The target was the bacterial TonB C-terminal domain-containing protein.

Target sequence: MFSDARYDAAYLHNPEPPYPPMSKKMRETGRVTLRVFVLASGSAGKVEIKNSSGFARLDESARTTVLEKWRFVPARRGNENVDAWVNLSVSFNLRS

Starting minibinder sequence: DDYDVDIEVEFEGLGAGADPDEVLFQALQVYLAQARRSRAAAIRAKRRIYRAFRRNLGPETAERYWRRFMREIEELQ

The predicted pose of the binder on its target:
């Protein structure tokens, strides 16, 4: 009947990358910048690390979560969805 | 040990002569990443996006694409 697919695709279902438990133990923090190839379907077709956080565990948490779990509103050209790149950054912070 | 994970989408690579459709695409991603965090973050994102439209597009194009952006985010609510 009436469906709100935009709630499913946009922002209600994109989980935060998990803060890796060992990174919390080791007090690792940082910001990773990802270059994401958003497909016309709204899925991430490729996720590349553009700038590392300095910690592989943080980088991989961000990269794999976006690649595997995230959905995007795709780019449009006229009335057609098209593939496009977007850069996003994920900051892992500890509160003191 | 408390922590957070903060997500930002970047307007990197935009400049004079930017493709307005690409600017709109990036603006939507910026907004959606912030809106899921809080209403305050969404409001700050709108201000940043408006400035980006004005800076990277001609005045008439910026106003036209701003109206499209506002319509788009209202439809996603």
């Amino acid at each position: 009947m009436f469906s709100d697919a935009r709630y499913d695709a946009a922002y209600l279902h994109n989980p935060e990358p998990p803060y890796p438990p060992m990174s919390k133990k080791m007090r690792e923090t940082g910001r990773v910048t990802l270059r994401v190839f958003v497909l016309a379907s709204g899925s991430a077709g490729k996720v590349e690390i553009k700038n590392s956080s300095g910690f592989a565990r943080l980088d991989e948490s961000a990269r794999t979560t976006v690649l595997e779990k995230w959905r995007f509103v795709p780019a449009r050209r006229g009335n057609e969805n098209v593939d496009a790149w977007v850069n996003l950054s994920v900051s892992f912070n500890l509160r003191s | 040990d408390d922590y957070d994970v903060d997500i930002e989408v970047e307007f990197e690579g935009l400049g004079a002569g930017a493709d307005p459709d690409e600017v709109l695409f990036q603006a939507l991603q910026v907004y959606l990443a912030q809106a899921r965090r809080s209403r305050a973050a969404a409001i700050r994102a709108k201000r940043r996006i408006y400035r980006a439209f004005r800076r990277n597009l001609g005045p008439e194009t910026a106003e036209r694409y701003w109206r499209r952006f506002m319509r788009e985010i209202e439809e996603l609510q």

All structures and effects on binding were computed, so they are plausible estimates and not measurements.

The first design made the swaps Q29V and L76E in the starting binder, which served as the reference, and it scored below that reference. In the binder's first helix, Gln29 had hydrogen-bonded to the backbone of target Val73. Valine lay against target Phe72 and Val86 but had no polar group to supply that bond. In the third helix, Glu76 lost the faint contact that leucine had made with target Tyr7 and Val73. The binder also shifted, and either swap could have been responsible.

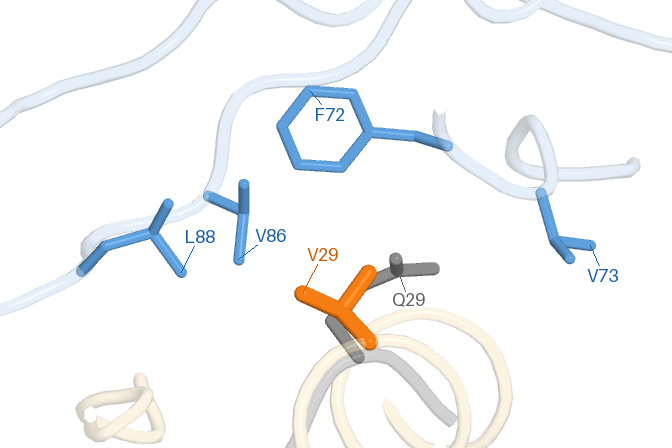
Q29V is shown near target Phe72, Val73 and Val86, with the old side chain in gray, the new one in orange and target residues in blue. Only one of the repeated predictions is pictured each time, with dashes for its possible hydrogen bonds; some don't hold up in repeat predictions, and the text doesn't count them.

Swapping F25L and Q26L together was predicted to be strongly deleterious. Binder Phe25, in the first helix, had nestled among target Val38, Pro74, Ala75, Ala84 and Val86, whereas binder Gln26 only grazed target Trp85. The new design could not be placed reliably on the target. Removing a large ring from a hydrophobic pocket seemed the likelier cause.

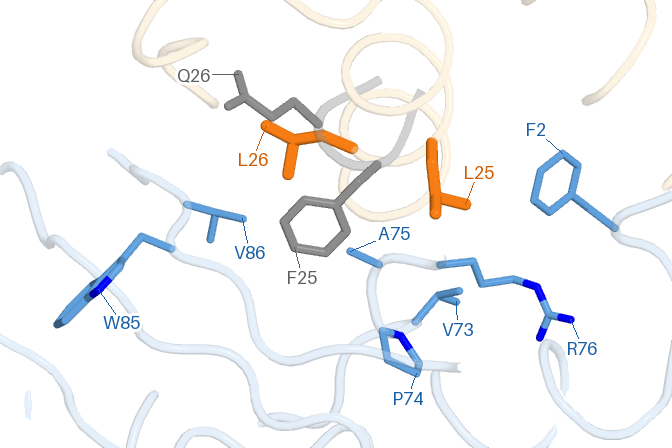
F25L and Q26L are shown with target Pro74, Ala75, Trp85 and Val86.

A design with D6P and E12A scored far below the reference. Asp6, in the binder's strand, had paired backbone to backbone with target Ser91, and Glu12, in the following loop, had formed a salt bridge with target Lys50. No dependable binding arrangement emerged afterwards. Proline lacks an amide hydrogen and fits strands poorly, so it may have disrupted the pairing, although alanine also removed the bridging charge.

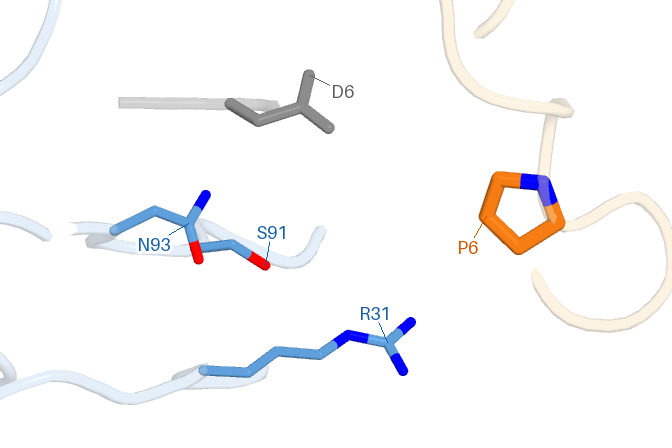
D6P is overlaid on the earlier pose, beside target Arg31, Ser91 and Asn93.

The combination of E12V, F25N and Q77L was expected to hurt binding greatly. The binder moved, and its Asn25 retained only target Ala75 from the pocket, as might be expected of a small polar group among nonpolar neighbours. Binder Val12 gave up the salt bridge and merely brushed target Asn87. The binder's terminal residue, position 77, had no lasting contact in either form.

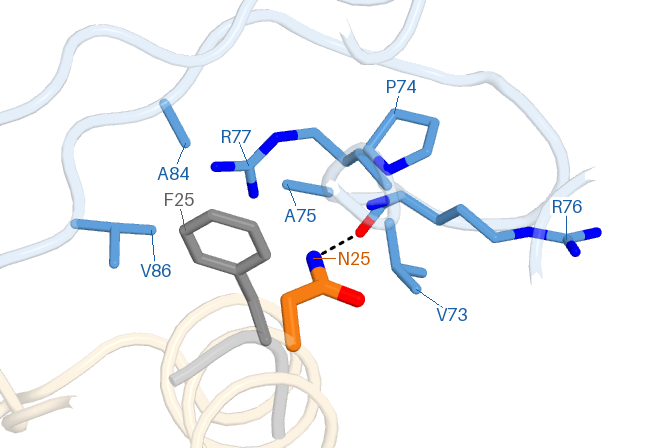
F25N is shown among target Pro74, Ala75, Ala84 and Val86.

With Y3D, F25D and E75K, the design was far inferior by the score. Binder Tyr3 had rested on target Tyr19, Lys24 and Leu94 at the start of the strand, while binder Glu75 had no stable partner. The prediction no longer settled on a trustworthy complex. Two aromatic contacts had been replaced by short, charged side chains, and burying aspartate in the pocket of binder Phe25 would probably be especially costly.

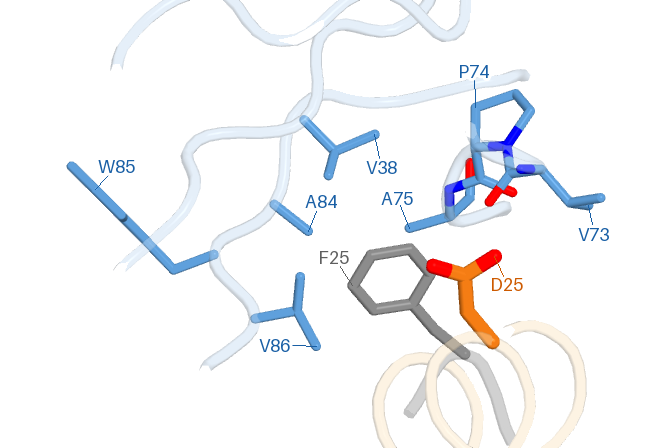
F25D is overlaid on the earlier pose, with target Val38, Pro74, Ala75, Ala84 and Val86.

Pairing D6E with F25L was predicted to be highly deleterious. Binder Leu25 still reached target Pro74, Ala75 and Ala84, but no longer Val38 or Val86. The binder repositioned, and its Glu6 paired with the backbone of target Asn93 in place of Ser91 and formed a salt bridge with target Arg95. Both designs containing Leu25 had now fared badly, suggesting that the pocket needed phenylalanine's size and shape as well as its hydrophobicity.

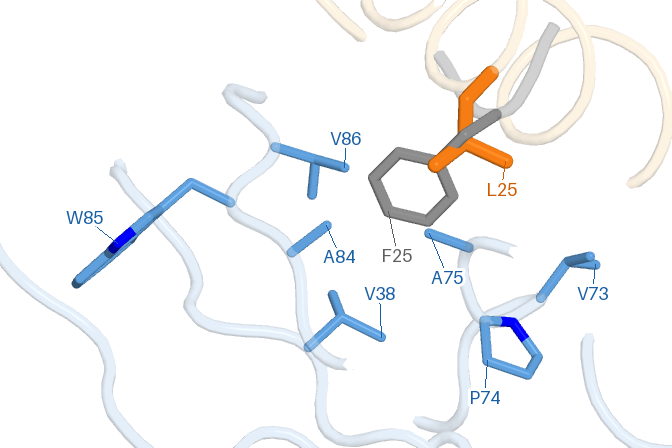
F25L is shown with target Val38, Pro74, Ala75, Ala84 and Val86.

The swaps E8T and L76D scored below the reference. The backbone partner of binder position 8 changed from target Ser89 to Ser91, suggesting that the strand had slid along its neighbour. Binder Asp76 lost leucine's light touch on target Tyr7 and Val73. An acidic residue there had again accompanied a decline, but its effect could not be separated from that of the strand swap.

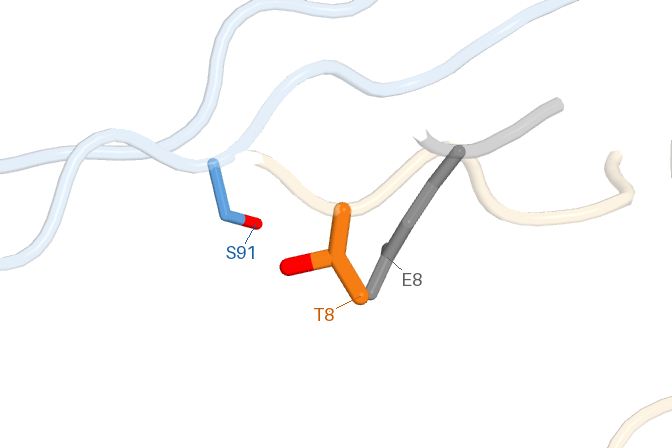
E8T is shown by target Ser91, with the old binder overlaid on the new pose.

A design carrying D6Q, E8W and L76Q was inferior by the score. Both strand positions kept their backbone bonds to target Ser91 and Ser89, so the bulky tryptophan added no contact. Binder Gln76 settled against target Tyr7, while the pose changed and binder Arg36 lost its hydrogen bond to the backbone of target Asn14. These contacts did not single out a cause.

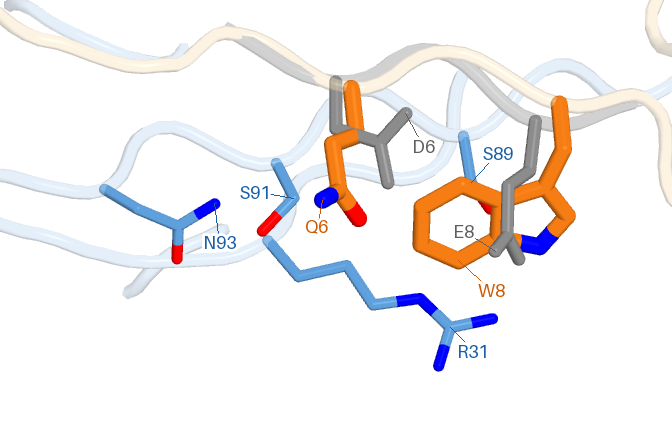
D6Q and E8W are shown opposite target Arg31, Ser89, Ser91 and Asn93.

Combining D6Q with E8N was predicted to be neutral, and the reference stayed as it was. Binder Gln6 and Asn8 made the same backbone bonds to target Ser91 and Ser89 as their acidic predecessors. This stretch apparently bound through its main chain and did not depend on the two negative charges.

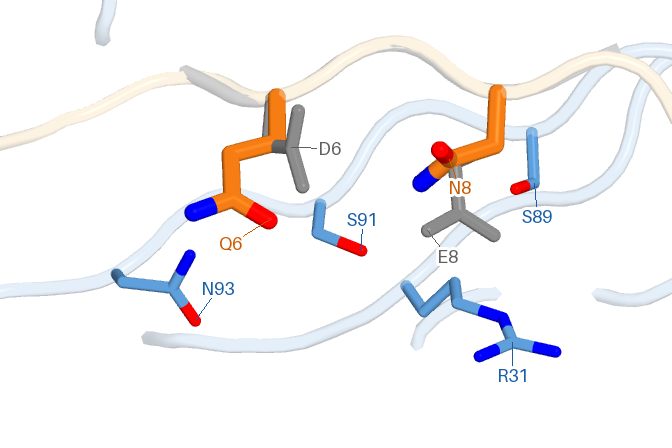
D6Q and E8N are shown alongside target Arg31, Ser89, Ser91 and Asn93.

The swaps D6R, Q29N and M70L scored above the reference, and all three were carried forward. Binder Arg6 paired with the backbone of target Asn93 in place of Ser91 and leaned on target Arg95. Binder Asn29, unlike the earlier valine, preserved the hydrogen bond to the backbone of target Val73, and it fitted against target Phe72 and Val73. The shorter amide may have let the helix sit more snugly. Binder Val9 and Leu28 also gained contacts with target Val90 and Val73, respectively, while binder position 70 stayed off the interface. No single swap could be credited.

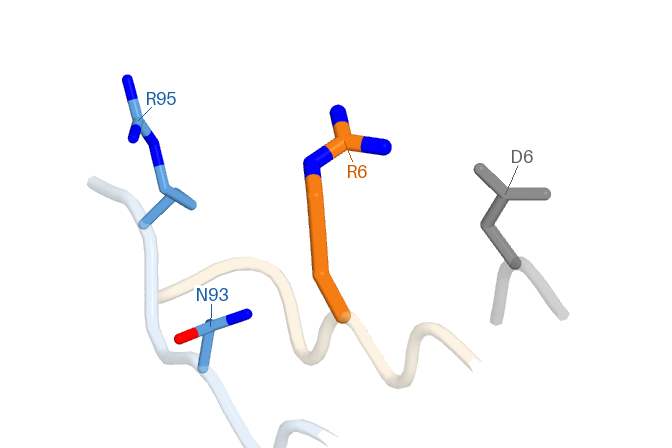
D6R is shown near target Asn93 and Arg95, with the old binder overlaid on the new pose.

Adding Q26F and L32F was expected to help, and this design became the reference. Binder Gln26 had lacked a consistent partner, but Phe26 rested on target Val86. Binder Leu32 had only skimmed the surface, whereas Phe32 pressed against target Tyr11 and Val73. The two rings plausibly broadened the hydrophobic face of the first helix. The pose also adjusted, returning binder Tyr3 to target Tyr19 and Lys24 and restoring the backbone bond from binder Asp2 to target Arg95.

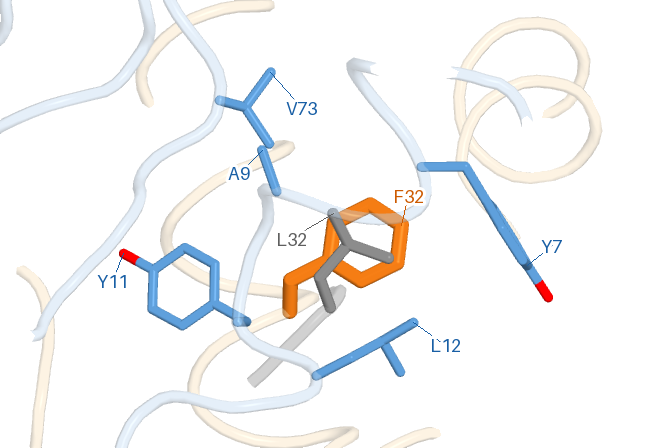
L32F is shown with target Tyr7, Ala9, Tyr11, Leu12 and Val73.

The design with E12D and V30A was superior by the score, so both swaps joined the reference. Shortening binder Glu12 removed its hydrogen bond to target Asn87, and binder position 30 made no regular contact before or after. Local contacts therefore did not explain the gain. It may have been indirect, since binder Val9 now met target Leu88 and binder Glu10 gained a hydrogen bond to target Ser89.

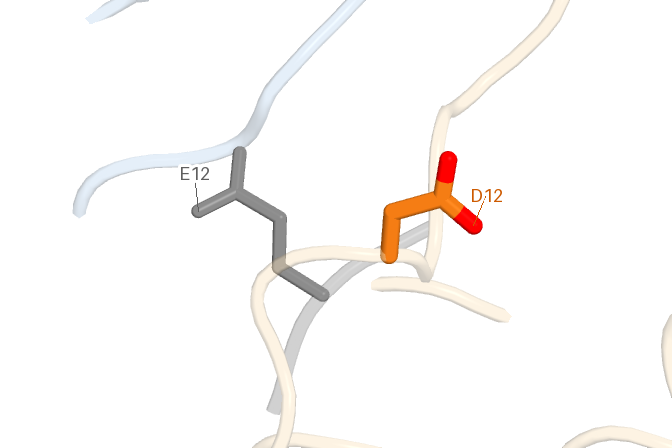
E12D is shown with the old binder overlaid on the new pose and no target residue near enough to draw.

Together, G13S, A33V and N56L scored about level with the reference and were not retained. None of the original residues had engaged the target. Now binder Ser13 hydrogen-bonded to target Asn87 and binder Val33 touched target Tyr11 and Trp70, while Leu56, in the second helix, remained uninvolved. Losses elsewhere may have offset these gains, as binder Phe32 parted from target Leu12 and binder Leu76 from target Arg6.

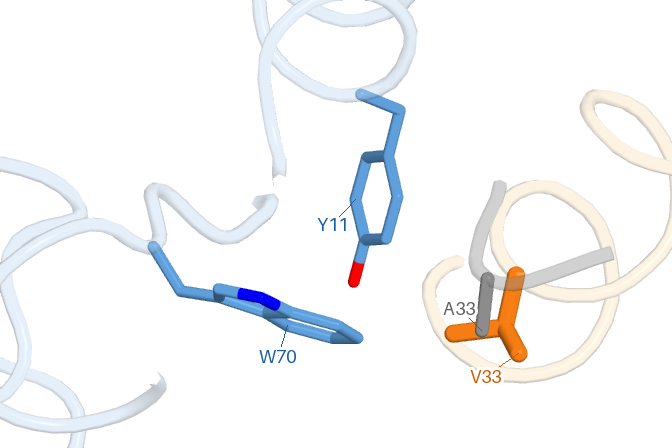
A33V is shown beside target Tyr11 and Trp70.

The pair F25Y and F32L was expected to hurt severely. Binder Tyr25 hydrogen-bonded to the backbone of target Ala84 and reached Trp85 but lost Val38, so the hydroxyl may have kept the ring from seating as before. The return to Leu32 cost the binder its contact with target Leu12, and binder Leu76 also loosened its hold. Either swap, or both, could have driven the fall.

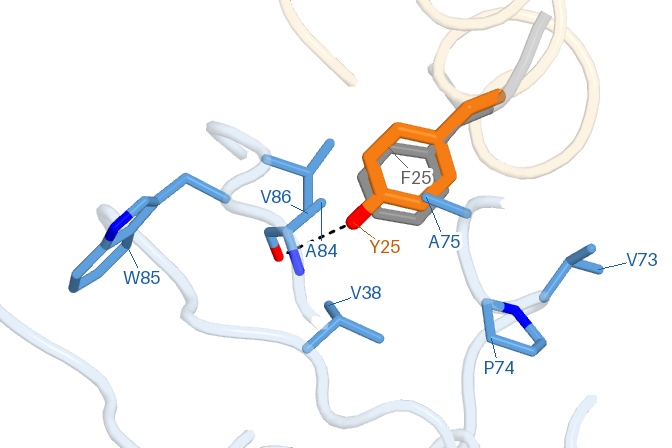
F25Y is shown among target Val38, Pro74, Ala75, Ala84, Trp85 and Val86.

Reversing two charges in the first helix with R36D and R37E was predicted to be deleterious. Binder Arg37 had formed a salt bridge with target Glu16, and binder Arg36 had lightly touched target Leu12 and His13. Neither acidic replacement held on to the target, and binder Leu76 lost contacts too. The broken salt bridge, perhaps with repulsion from target Glu16, offered a reasonable explanation.

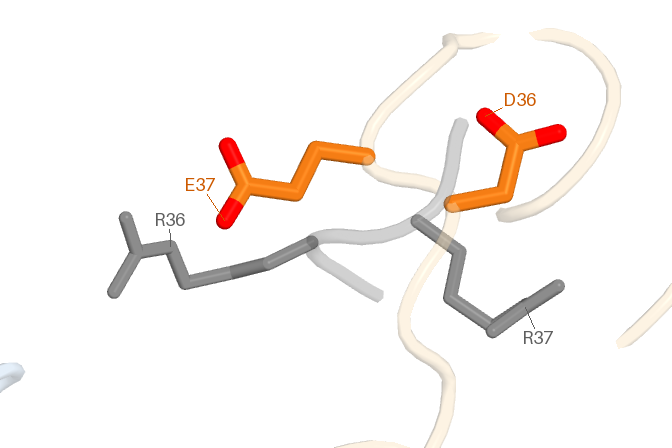
R36D and R37E are shown with the old binder overlaid on the new pose and no target residue within drawing range.

A design bearing E10S and F32I scored below the reference. Binder Ser10 kept the backbone pairing with target Asn87, but lacked glutamate's salt bridge to target Arg31 and its hydrogen bond to Ser89. Binder Ile32 remained on target Tyr11 and Val73 without reaching Leu12. Both smaller side chains gave up interactions, so both may have contributed.

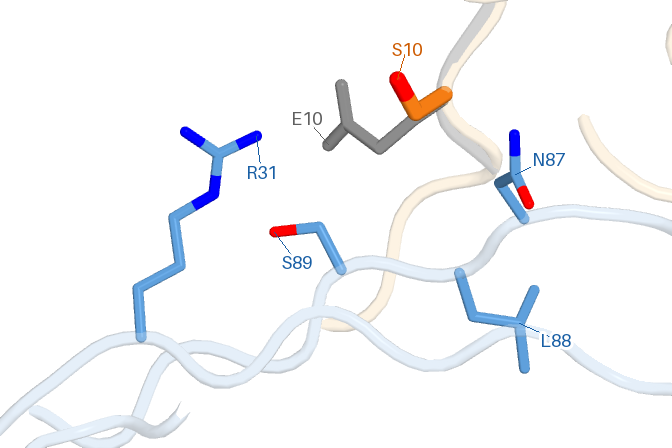
E10S is shown with target Arg31, Asn87, Leu88 and Ser89.

The swaps G13S, A33V and T61E were expected to make little difference and were not carried forward. Binder Ser13 came just within reach of target Asn87, binder Val33 gained target Trp70, and position 61, in the third helix, stayed clear of the target. Once again, extra contact at these peripheral sites brought no predicted benefit.

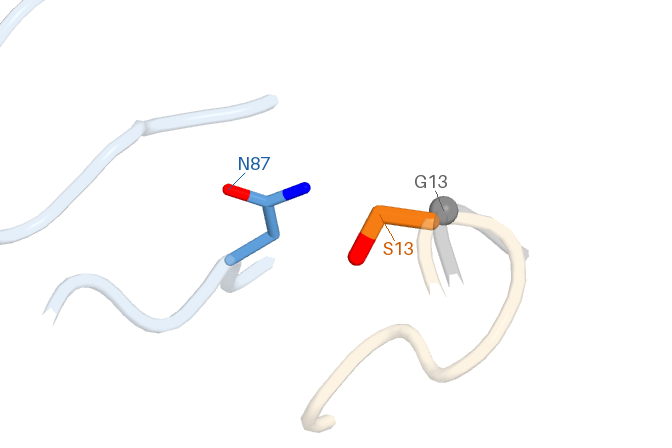
G13S is shown next to target Asn87.

Making N56L and T61E together was predicted to be neutral, leaving the reference unchanged. These positions in the binder's second and third helices had no persistent target contact before or after, which was consistent with the result.

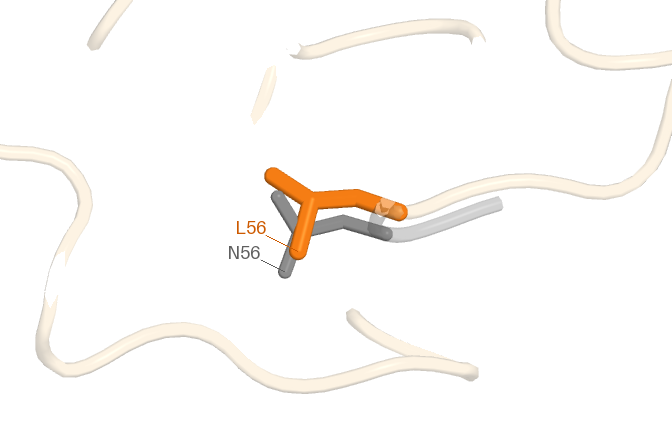
N56L is shown with no target residue close enough to draw.

The best design overall thus carried D6R, E12D, Q26F, Q29N, V30A, L32F and M70L. It scored far above the starting binder, and its interface was predicted with confidence.

Final sequence: DDYDVRIEVEFDGLGAGADPDEVLFFALNAYFAQARRSRAAAIRAKRRIYRAFRRNLGPETAERYWRRFLREIEELQ

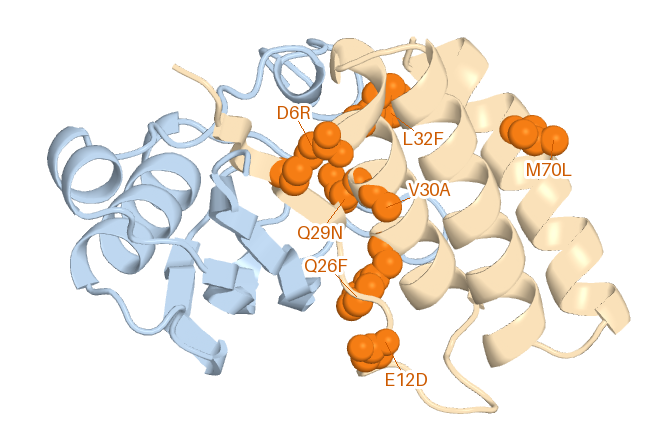
The whole final complex is shown with the target in pale blue, the binder in pale orange and the side chains that differ from the start as orange spheres.

The predictions favored a binder that held this target with a paired strand and a hydrophobic helix face. Binder positions 2, 4, 6, 8 and 10 bonded through their backbones to target Arg95, Asn93, Ser91, Ser89 and Asn87. Binder positions 6 and 8 accepted several polar side chains, while glutamate at position 10 also reached target Arg31. Between them, binder Tyr3, Val5, Ile7 and Val9 supplied nonpolar packing.

On the first helix, the predictions most consistently favored Phe25 in the pocket formed by target Val38, Pro74, Ala75, Ala84 and Val86. Every design that replaced it scored far lower, although each included other swaps. The preferred helix also had aromatic rings at positions 26 and 32, an amide at 29 to bond with the backbone of target Val73, and a positive charge at 37 facing target Glu16. From the third helix, Leu76 covered target Arg6, Tyr11 and Val73.

By these predictions, the changes to avoid were smaller or more polar residues at binder position 25, proline in the paired strand, aliphatic replacements for Phe32, serine at 10, acidic residues at 36 and 37, and polar residues at 76. Added contacts at the rim were not enough on their own to improve predicted binding.